# Fitting a nanobody to the helices of a response regulator

A proline sits within a helix on the target, a response regulator transcription factor, with alanines and leucines around it. Beside this nonpolar patch, another helix presents histidine, aspartate and glutamine. All structures and outcomes here come from computation, so "stronger" and "weaker" describe predictions and not measured affinities.

Target sequence: MNGLLIDDDEVYARVLQRSLERRGLALRVAHNAHDALDLAQASPPDFALVDLKLGGESGLNLIAPLRALRADMRIILVTGYASVATAVEAIKRGADNYLPKPVTAAALLRALHDEAPLEEAETMTPLSRLEWEHIQQAMQACDGNVSAAARLLGMHRRSLQRKLAKRPGPERRLGEADA

Starting nanobody: QVQLVESGGGLVQAGGSLRLSCAASGLTDNILFLAWFRRAPGKEREFVAAIIVSFDYAYYADSVKGRFTISRDHAKNTVSLQMNSLRPEDTAVYYCAARGIGGYLRDLYNGRADYWGQGTRVTVSA

Co-folded model of the target and the binder:
Amino acid sequence: MNGLLIDDDEVYARVLQRSLERRGLALRVAHNAHDALDLAQASPPDFALVDLKLGGESGLNLIAPLRALRADMRIILVTGYASVATAVEAIKRGADNYLPKPVTAAALLRALHDEAPLEEAETMTPLSRLEWEHIQQAMQACDGNVSAAARLLGMHRRSLQRKLAKRPGPERRLGEADA
Amino acid sequence: QVQLVESGGGLVQAGGSLRLSCAASGLTDNILFLAWFRRAPGKEREFVAAIIVSFDYAYYADSVKGRFTISRDHAKNTVSLQMNSLRPEDTAVYYCAARGIGGYLRDLYNGRADYWGQGTRVTVSA
């Protein structure tokens, strides 16, 4: 599984890259949006880790261009500060998940498999609850039509299907692996 | 509402240059790509070049790489196609187009977009 890390913090990026490589995940690193798009165009990654703050630019603006390169790319936002508005916008733009900094390799691997965060699995975070409510509202407006709901939400159908399978109510799904 | 109006087409000799322009109005945050396509007589519409609205990052068809340059003027809300080293096989009607968020780059390569201009004719004489 090949990844692309997009983060302007060179020291943090190197530490995370080394940690993931020890677990068998090859990770290319870009420190700005233009270099990230160059790398992604040359070889579309299986997953992308996108820092929301990229110097003078927002990583949110990279979600749609990355998704346009590969429909099944796993796009995970990594943030030193999450706000409800930023998280809602990320999901609307097609991100698959988000993680607060500092990110551990274990938390990232769980996010790549759409698993609940280990420390936060006991309760839904405000961001996850808002995401879930937004998705349920779109599904209701579209009478359960996943393709129509995905278009309404501004995300790809496969991304919506994964999110729907992840949230069957307050109980964790039986088939999810414990990390 | 997205509206796209092309201009700058004409007759040019092989080896010459031409610059196409597209006035783009009504662009929303939901537009991901602005693009140029072309249709030669008797052929299907094909992708030429695209630019990501948020970053001015460009993609090109292999047949035009190194000869054509797509660019934007944010102040005038236009997208341009600078065509250099023109060849007779570049003769076509050129279309400005837009593709929304949720669309794939592969769709552009397959001749698909969400919004289309009326086209401007380019003729390259031998």

Numbering is sequential along each chain, with no antibody scheme. Initially, the binder's CDR1 residues L32 and F33 cover target A64, P65 and A68. CDR2 spans from target P65 to H34, D38 and Q41, while CDR3 lies around target A68. Each design is made from, and compared with, the best so far, called the working design.

## The CDR2 loop and its neighbours

What does F55L+Y104Q do to the starting nanobody? The modelled interaction gets stronger, and this becomes the working design. In CDR2, leucine keeps phenylalanine's contacts with target A33, N61 and L62 but gives up E57 and P65. In CDR3, tyrosine lay against target A68, A71 and H156, whereas glutamine touches A71 and hydrogen-bonds to the backbone of R67 and A71. Binder S54 also gains target N61, while binder I52 loses L37. The new bonds may help, but either mutation could be responsible.

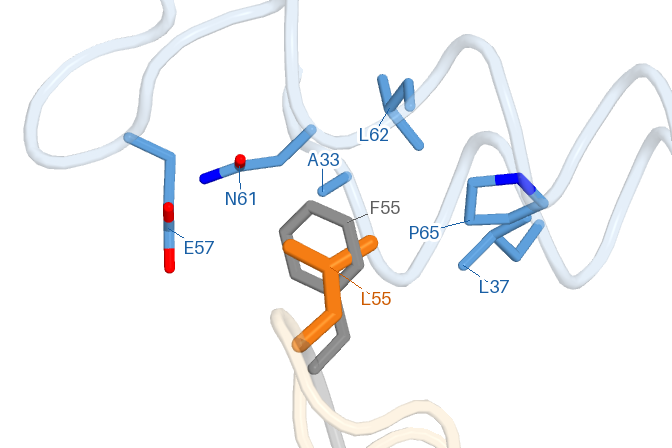
F55L near target A33, N61 and L62, with the old side chain gray, the new one orange and target residues blue. In every panel, a dashed line is a polar contact in that particular model; the description keeps to bonds found in a majority of the models.

How does Y57P fare in CDR2? It makes the modelled interaction much weaker, with no reliable placement of the binder. Tyrosine rests on target H34, L37 and D38 and hydrogen-bonds to D38 and Q41. Proline has neither its reach nor its hydroxyl, and may also distort the backbone.

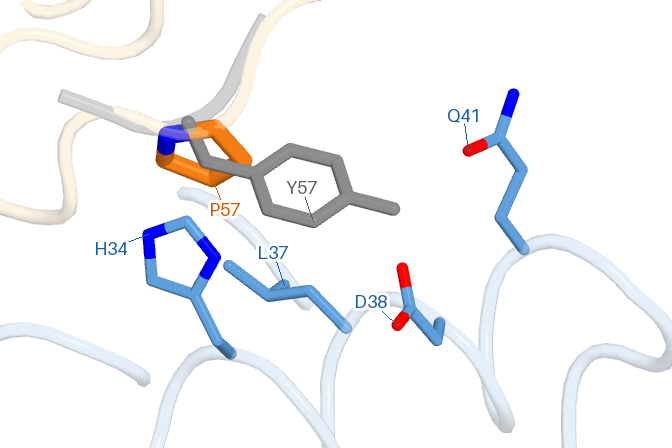
Y57P laid onto the earlier pose, beside target H34, L37, D38 and Q41.

What about F33L+D56S, across CDR1 and CDR2? The modelled interaction gets weaker, and the binding position becomes uncertain. Binder F33 covers target A68, while binder D56 only grazes target H34. Losing the aromatic cover is a plausible cost, though serine may contribute.

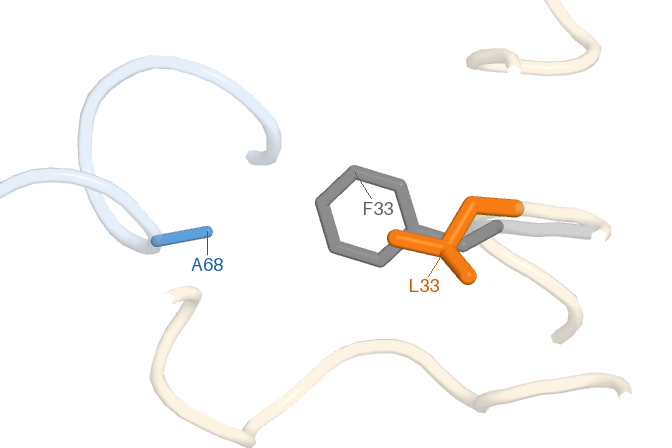
F33L beside target A68.

Does the chemically similar pair L55I+Y57F change much? The modelled interaction becomes far weaker, and no dependable pose emerges. Isoleucine moves the branch of the side chain facing target A33, N61 and L62. Phenylalanine lacks the hydroxyl that bonds to target D38 and Q41. Either difference could matter.

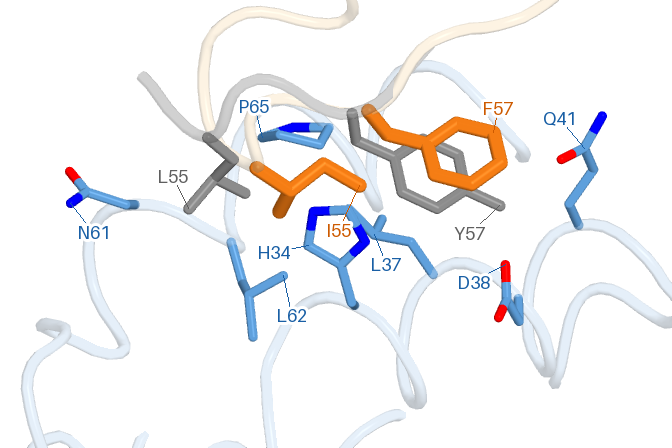
L55I+Y57F overlaid on the earlier pose, near target D38, Q41, N61 and L62.

What happens when I52V trims one carbon from CDR2? The modelled interaction strengthens, so valine joins the working design. It touches target P65 just as isoleucine did, but binder S54 now hydrogen-bonds to the backbone of target N61, and the backbone of binder L55 bonds to target H34. The smaller side chain may let the loop settle more favorably.

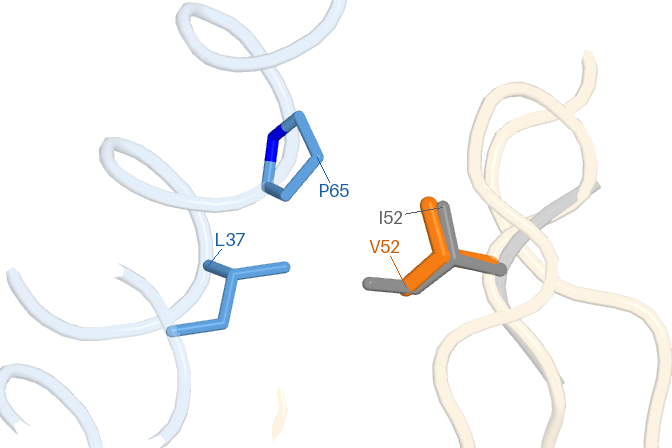
I52V with target L37 and P65.

## Around the target's alanines and glutamine

How does CDR3 respond to G103P+Y109I? The result is a much weaker modelled interaction, without a trustworthy pose. Binder G103 only brushes target A68, and binder Y109 scarcely reaches target Q41, so lost contacts explain little. Proline may forbid a loop shape that glycine allows.

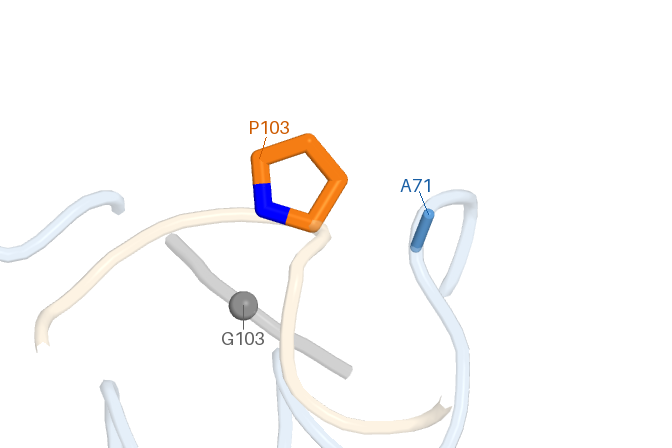
G103P placed on the earlier pose, near target A71.

What comes of F33L+S54R? The modelled interaction weakens sharply, and the binder's placement is unresolved. Leucine again replaces the ring over target A68, and bulky arginine replaces the serine bonded to target N61. The drop exceeds that of the earlier F33L design, which suggests arginine adds a cost.

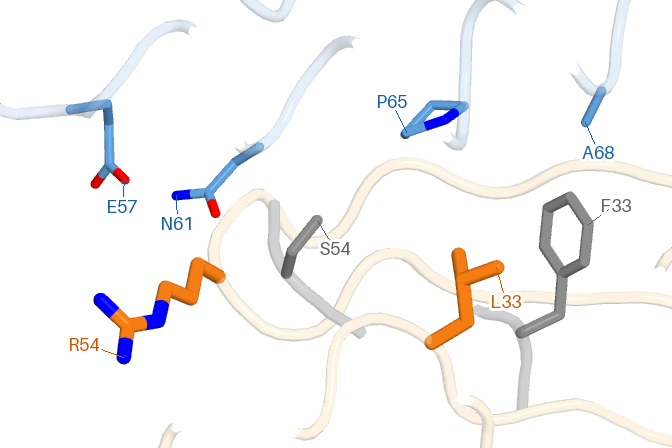
F33L+S54R with target E57, N61, P65 and A68.

And D56E+Y59N, both in CDR2? This gives a far weaker modelled interaction and no settled pose. Glutamate preserves the charge at the fringe near target H34, while asparagine removes the ring lying against target Q41. The lost ring seems the likelier cause, though it is not tested alone.

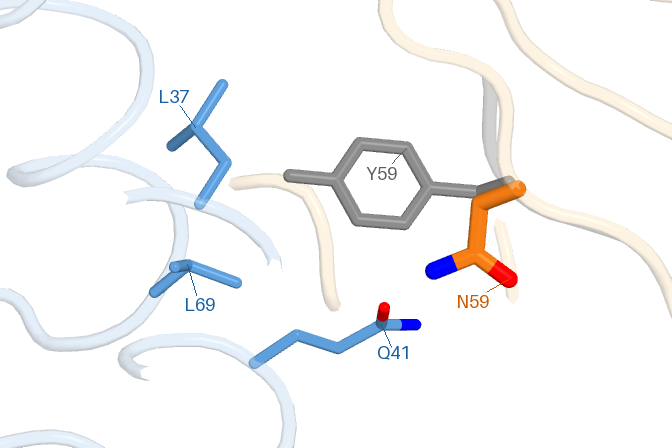
Y59N superposed on the earlier pose, with target L37, Q41 and L69.

## Between the two helices

What follows from L55H+Y57M? The modelled interaction gets much weaker, leaving the new contacts unknown. Histidine brings polarity where leucine meets target A33, E57, N61 and L62. Methionine cannot reproduce tyrosine's hydrogen bonds to target D38 and Q41. Both may be poor matches.

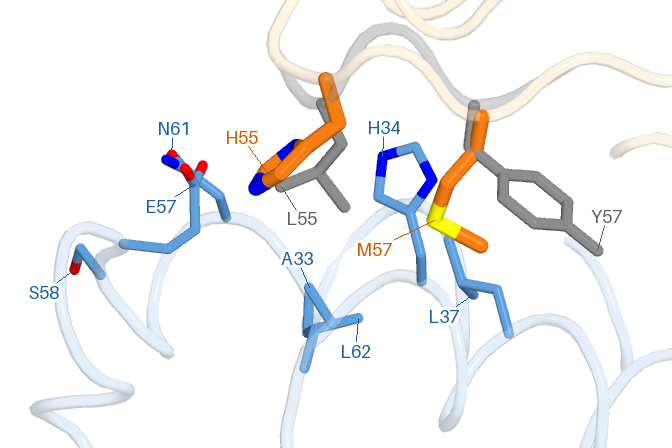
L55H+Y57M on the earlier pose, near target A33, H34, L37 and L62.

Where does S54N+Y59M lead? To a much weaker modelled interaction, although the binder keeps a defined pose. Asparagine touches target N61 without serine's hydrogen bond, and methionine replaces tyrosine against target Q41. Binder L55 also loses target E57, and binder Q104 loses its bond to target R67 and its contact with A68. The disturbance seems to spread from CDR2 to CDR3.

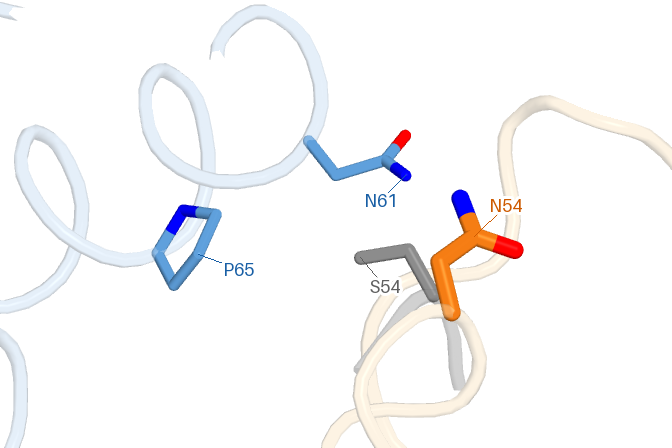
S54N beside target N61 and P65.

What is the effect of L55S+L105K? The modelled interaction is far weaker, with no credible pose. Serine offers less surface to target A33 and L62. Binder L105 pairs backbone to backbone with target A68 and leans on L69. Lysine could keep that bond in principle, but its charge probably suits these nonpolar neighbours poorly.

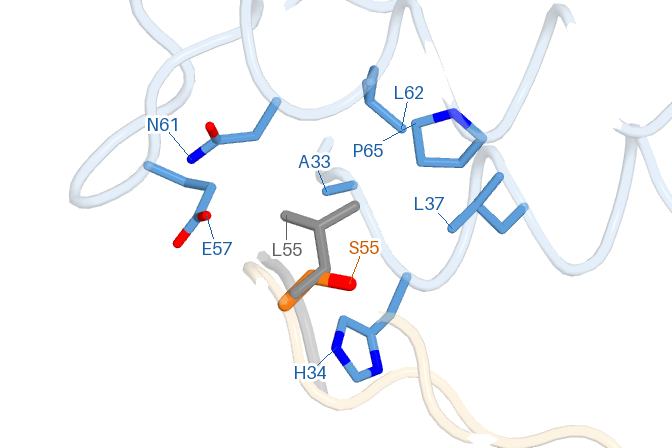
L55S mapped onto the earlier pose, among target A33, E57, N61 and L62.

How about Y57E+I101T? It greatly weakens the modelled interaction, and the pose is uncertain. Replacing tyrosine with glutamate puts a negative charge near target D38, which may repel it. Threonine reduces the nonpolar surface that isoleucine offered target A64.

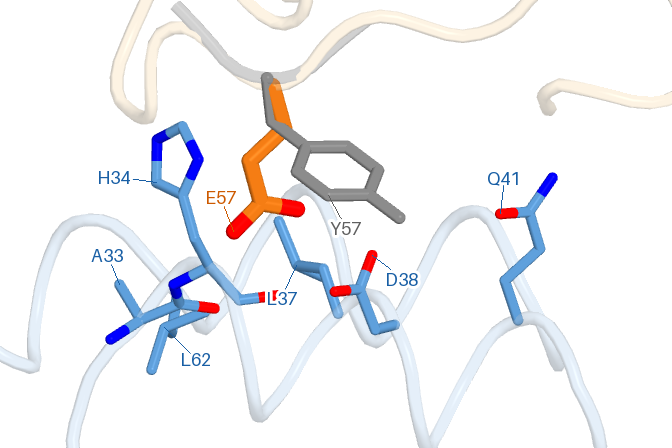
Y57E laid over the earlier pose, facing target H34, L37, D38 and Q41.

What does Y57H+A58P bring? A stronger modelled interaction, and both mutations enter the working design. Histidine keeps tyrosine's packing on target H34 and L37 and its bond to D38, exchanging the Q41 bond for one to H34. The backbone of binder L55 loses its own bond to target H34. Binder position 58 has no consistent contact before or after. Proline might stiffen the loop, but the credit cannot be divided.

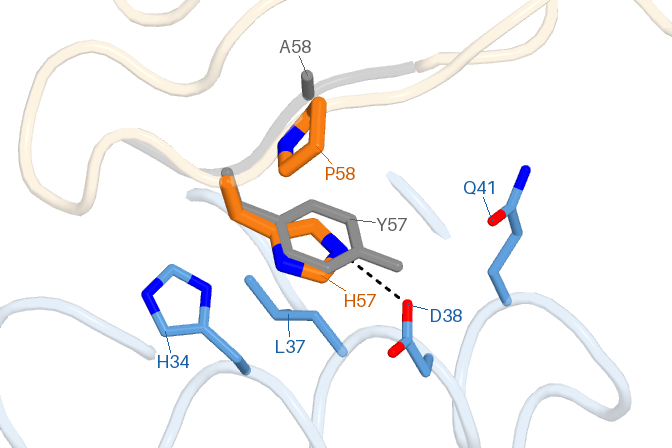
Y57H+A58P with target H34, L37, D38 and Q41.

## The CDR3 rim

Does R106A+Y109E shift the balance? The modelled interaction stays about the same, and neither mutation is kept. Binder position 106 has no lasting target contact in either form. Binder Y109 now hydrogen-bonds to target Q41, which glutamate hardly reaches, so that bond appears dispensable here.

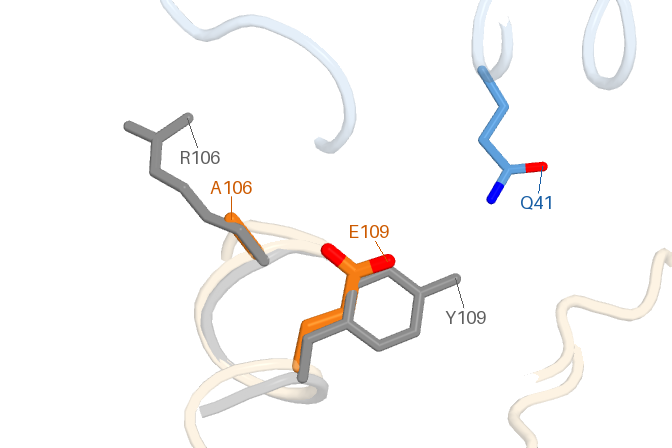
R106A+Y109E with target Q41.

## The centre of CDR2

What if L55F restores the original phenylalanine? The modelled interaction gets weaker, so leucine stays. Both touch target A33, E57, N61 and L62, and phenylalanine's backbone even adds a bond to target H34. The contacts do not explain this preference.

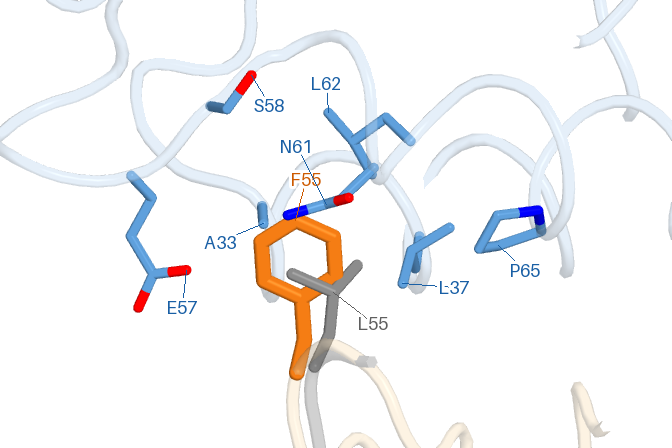
L55F among target A33, E57, N61 and L62.

How does H57V compare? The modelled interaction is much weaker, and the binder cannot be placed reliably. Valine's short side chain cannot hydrogen-bond to target H34 or D38, which suggests that this position needs reach and polarity.

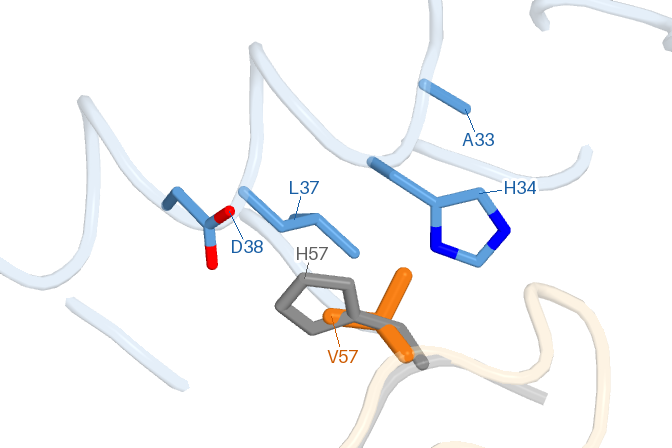
H57V set on the earlier pose, beside target H34, L37 and D38.

What results from H57G+Y59L? The modelled interaction weakens greatly, with no clear pose. Glycine removes the side chain bonded to target H34 and D38, and leucine replaces the ring against target Q41. Given the valine result, losing histidine could be enough.

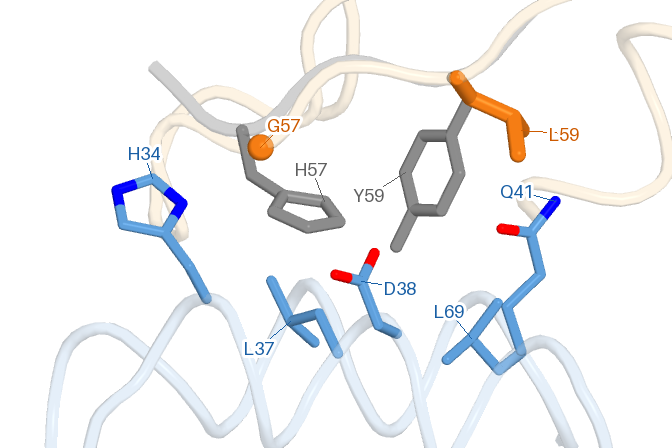
H57G+Y59L overlaid on the earlier pose, with target H34, D38 and Q41.

## The whole interface

The best design carries I52V+F55L+Y57H+A58P+Y104Q, and its modelled interaction is far stronger than the starting nanobody's, with a confidently predicted interface.

Final sequence: QVQLVESGGGLVQAGGSLRLSCAASGLTDNILFLAWFRRAPGKEREFVAAIVVSLDHPYYADSVKGRFTISRDHAKNTVSLQMNSLRPEDTAVYYCAARGIGGQLRDLYNGRADYWGQGTRVTVSA

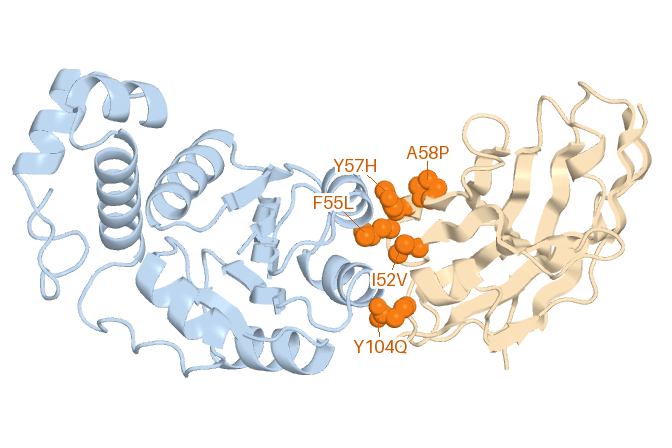
The final complex, with the target pale blue, the binder pale orange and side chains that differ from the start as orange spheres.

What does this target want from a binder? The predictions favor a ring that can hydrogen-bond at binder position 57, facing target H34, L37 and D38: tyrosine serves, and histidine paired with P58 does better. They also favor valine at binder 52 against target P65, leucine at 55 against target A33 and L62, and probably a small serine at 54 to bond with the backbone of target N61.

Around this centre, the favored binder keeps nonpolar L32, F33, I101 and L105 along the target helix from A64 to L69. Its Y59 rests on target Q41, and its Q104 offers an amide to the backbone of target R67 and A71. Support for these positions is less direct, since it comes from contacts and paired mutations.

The predictions argue against short, purely nonpolar or acidic side chains at binder 57, and against phenylalanine at 55. Designs that make 55 polar, enlarge 54, remove the rings at 33 or 59, or put proline at 103 also fare poorly, though always alongside a second mutation.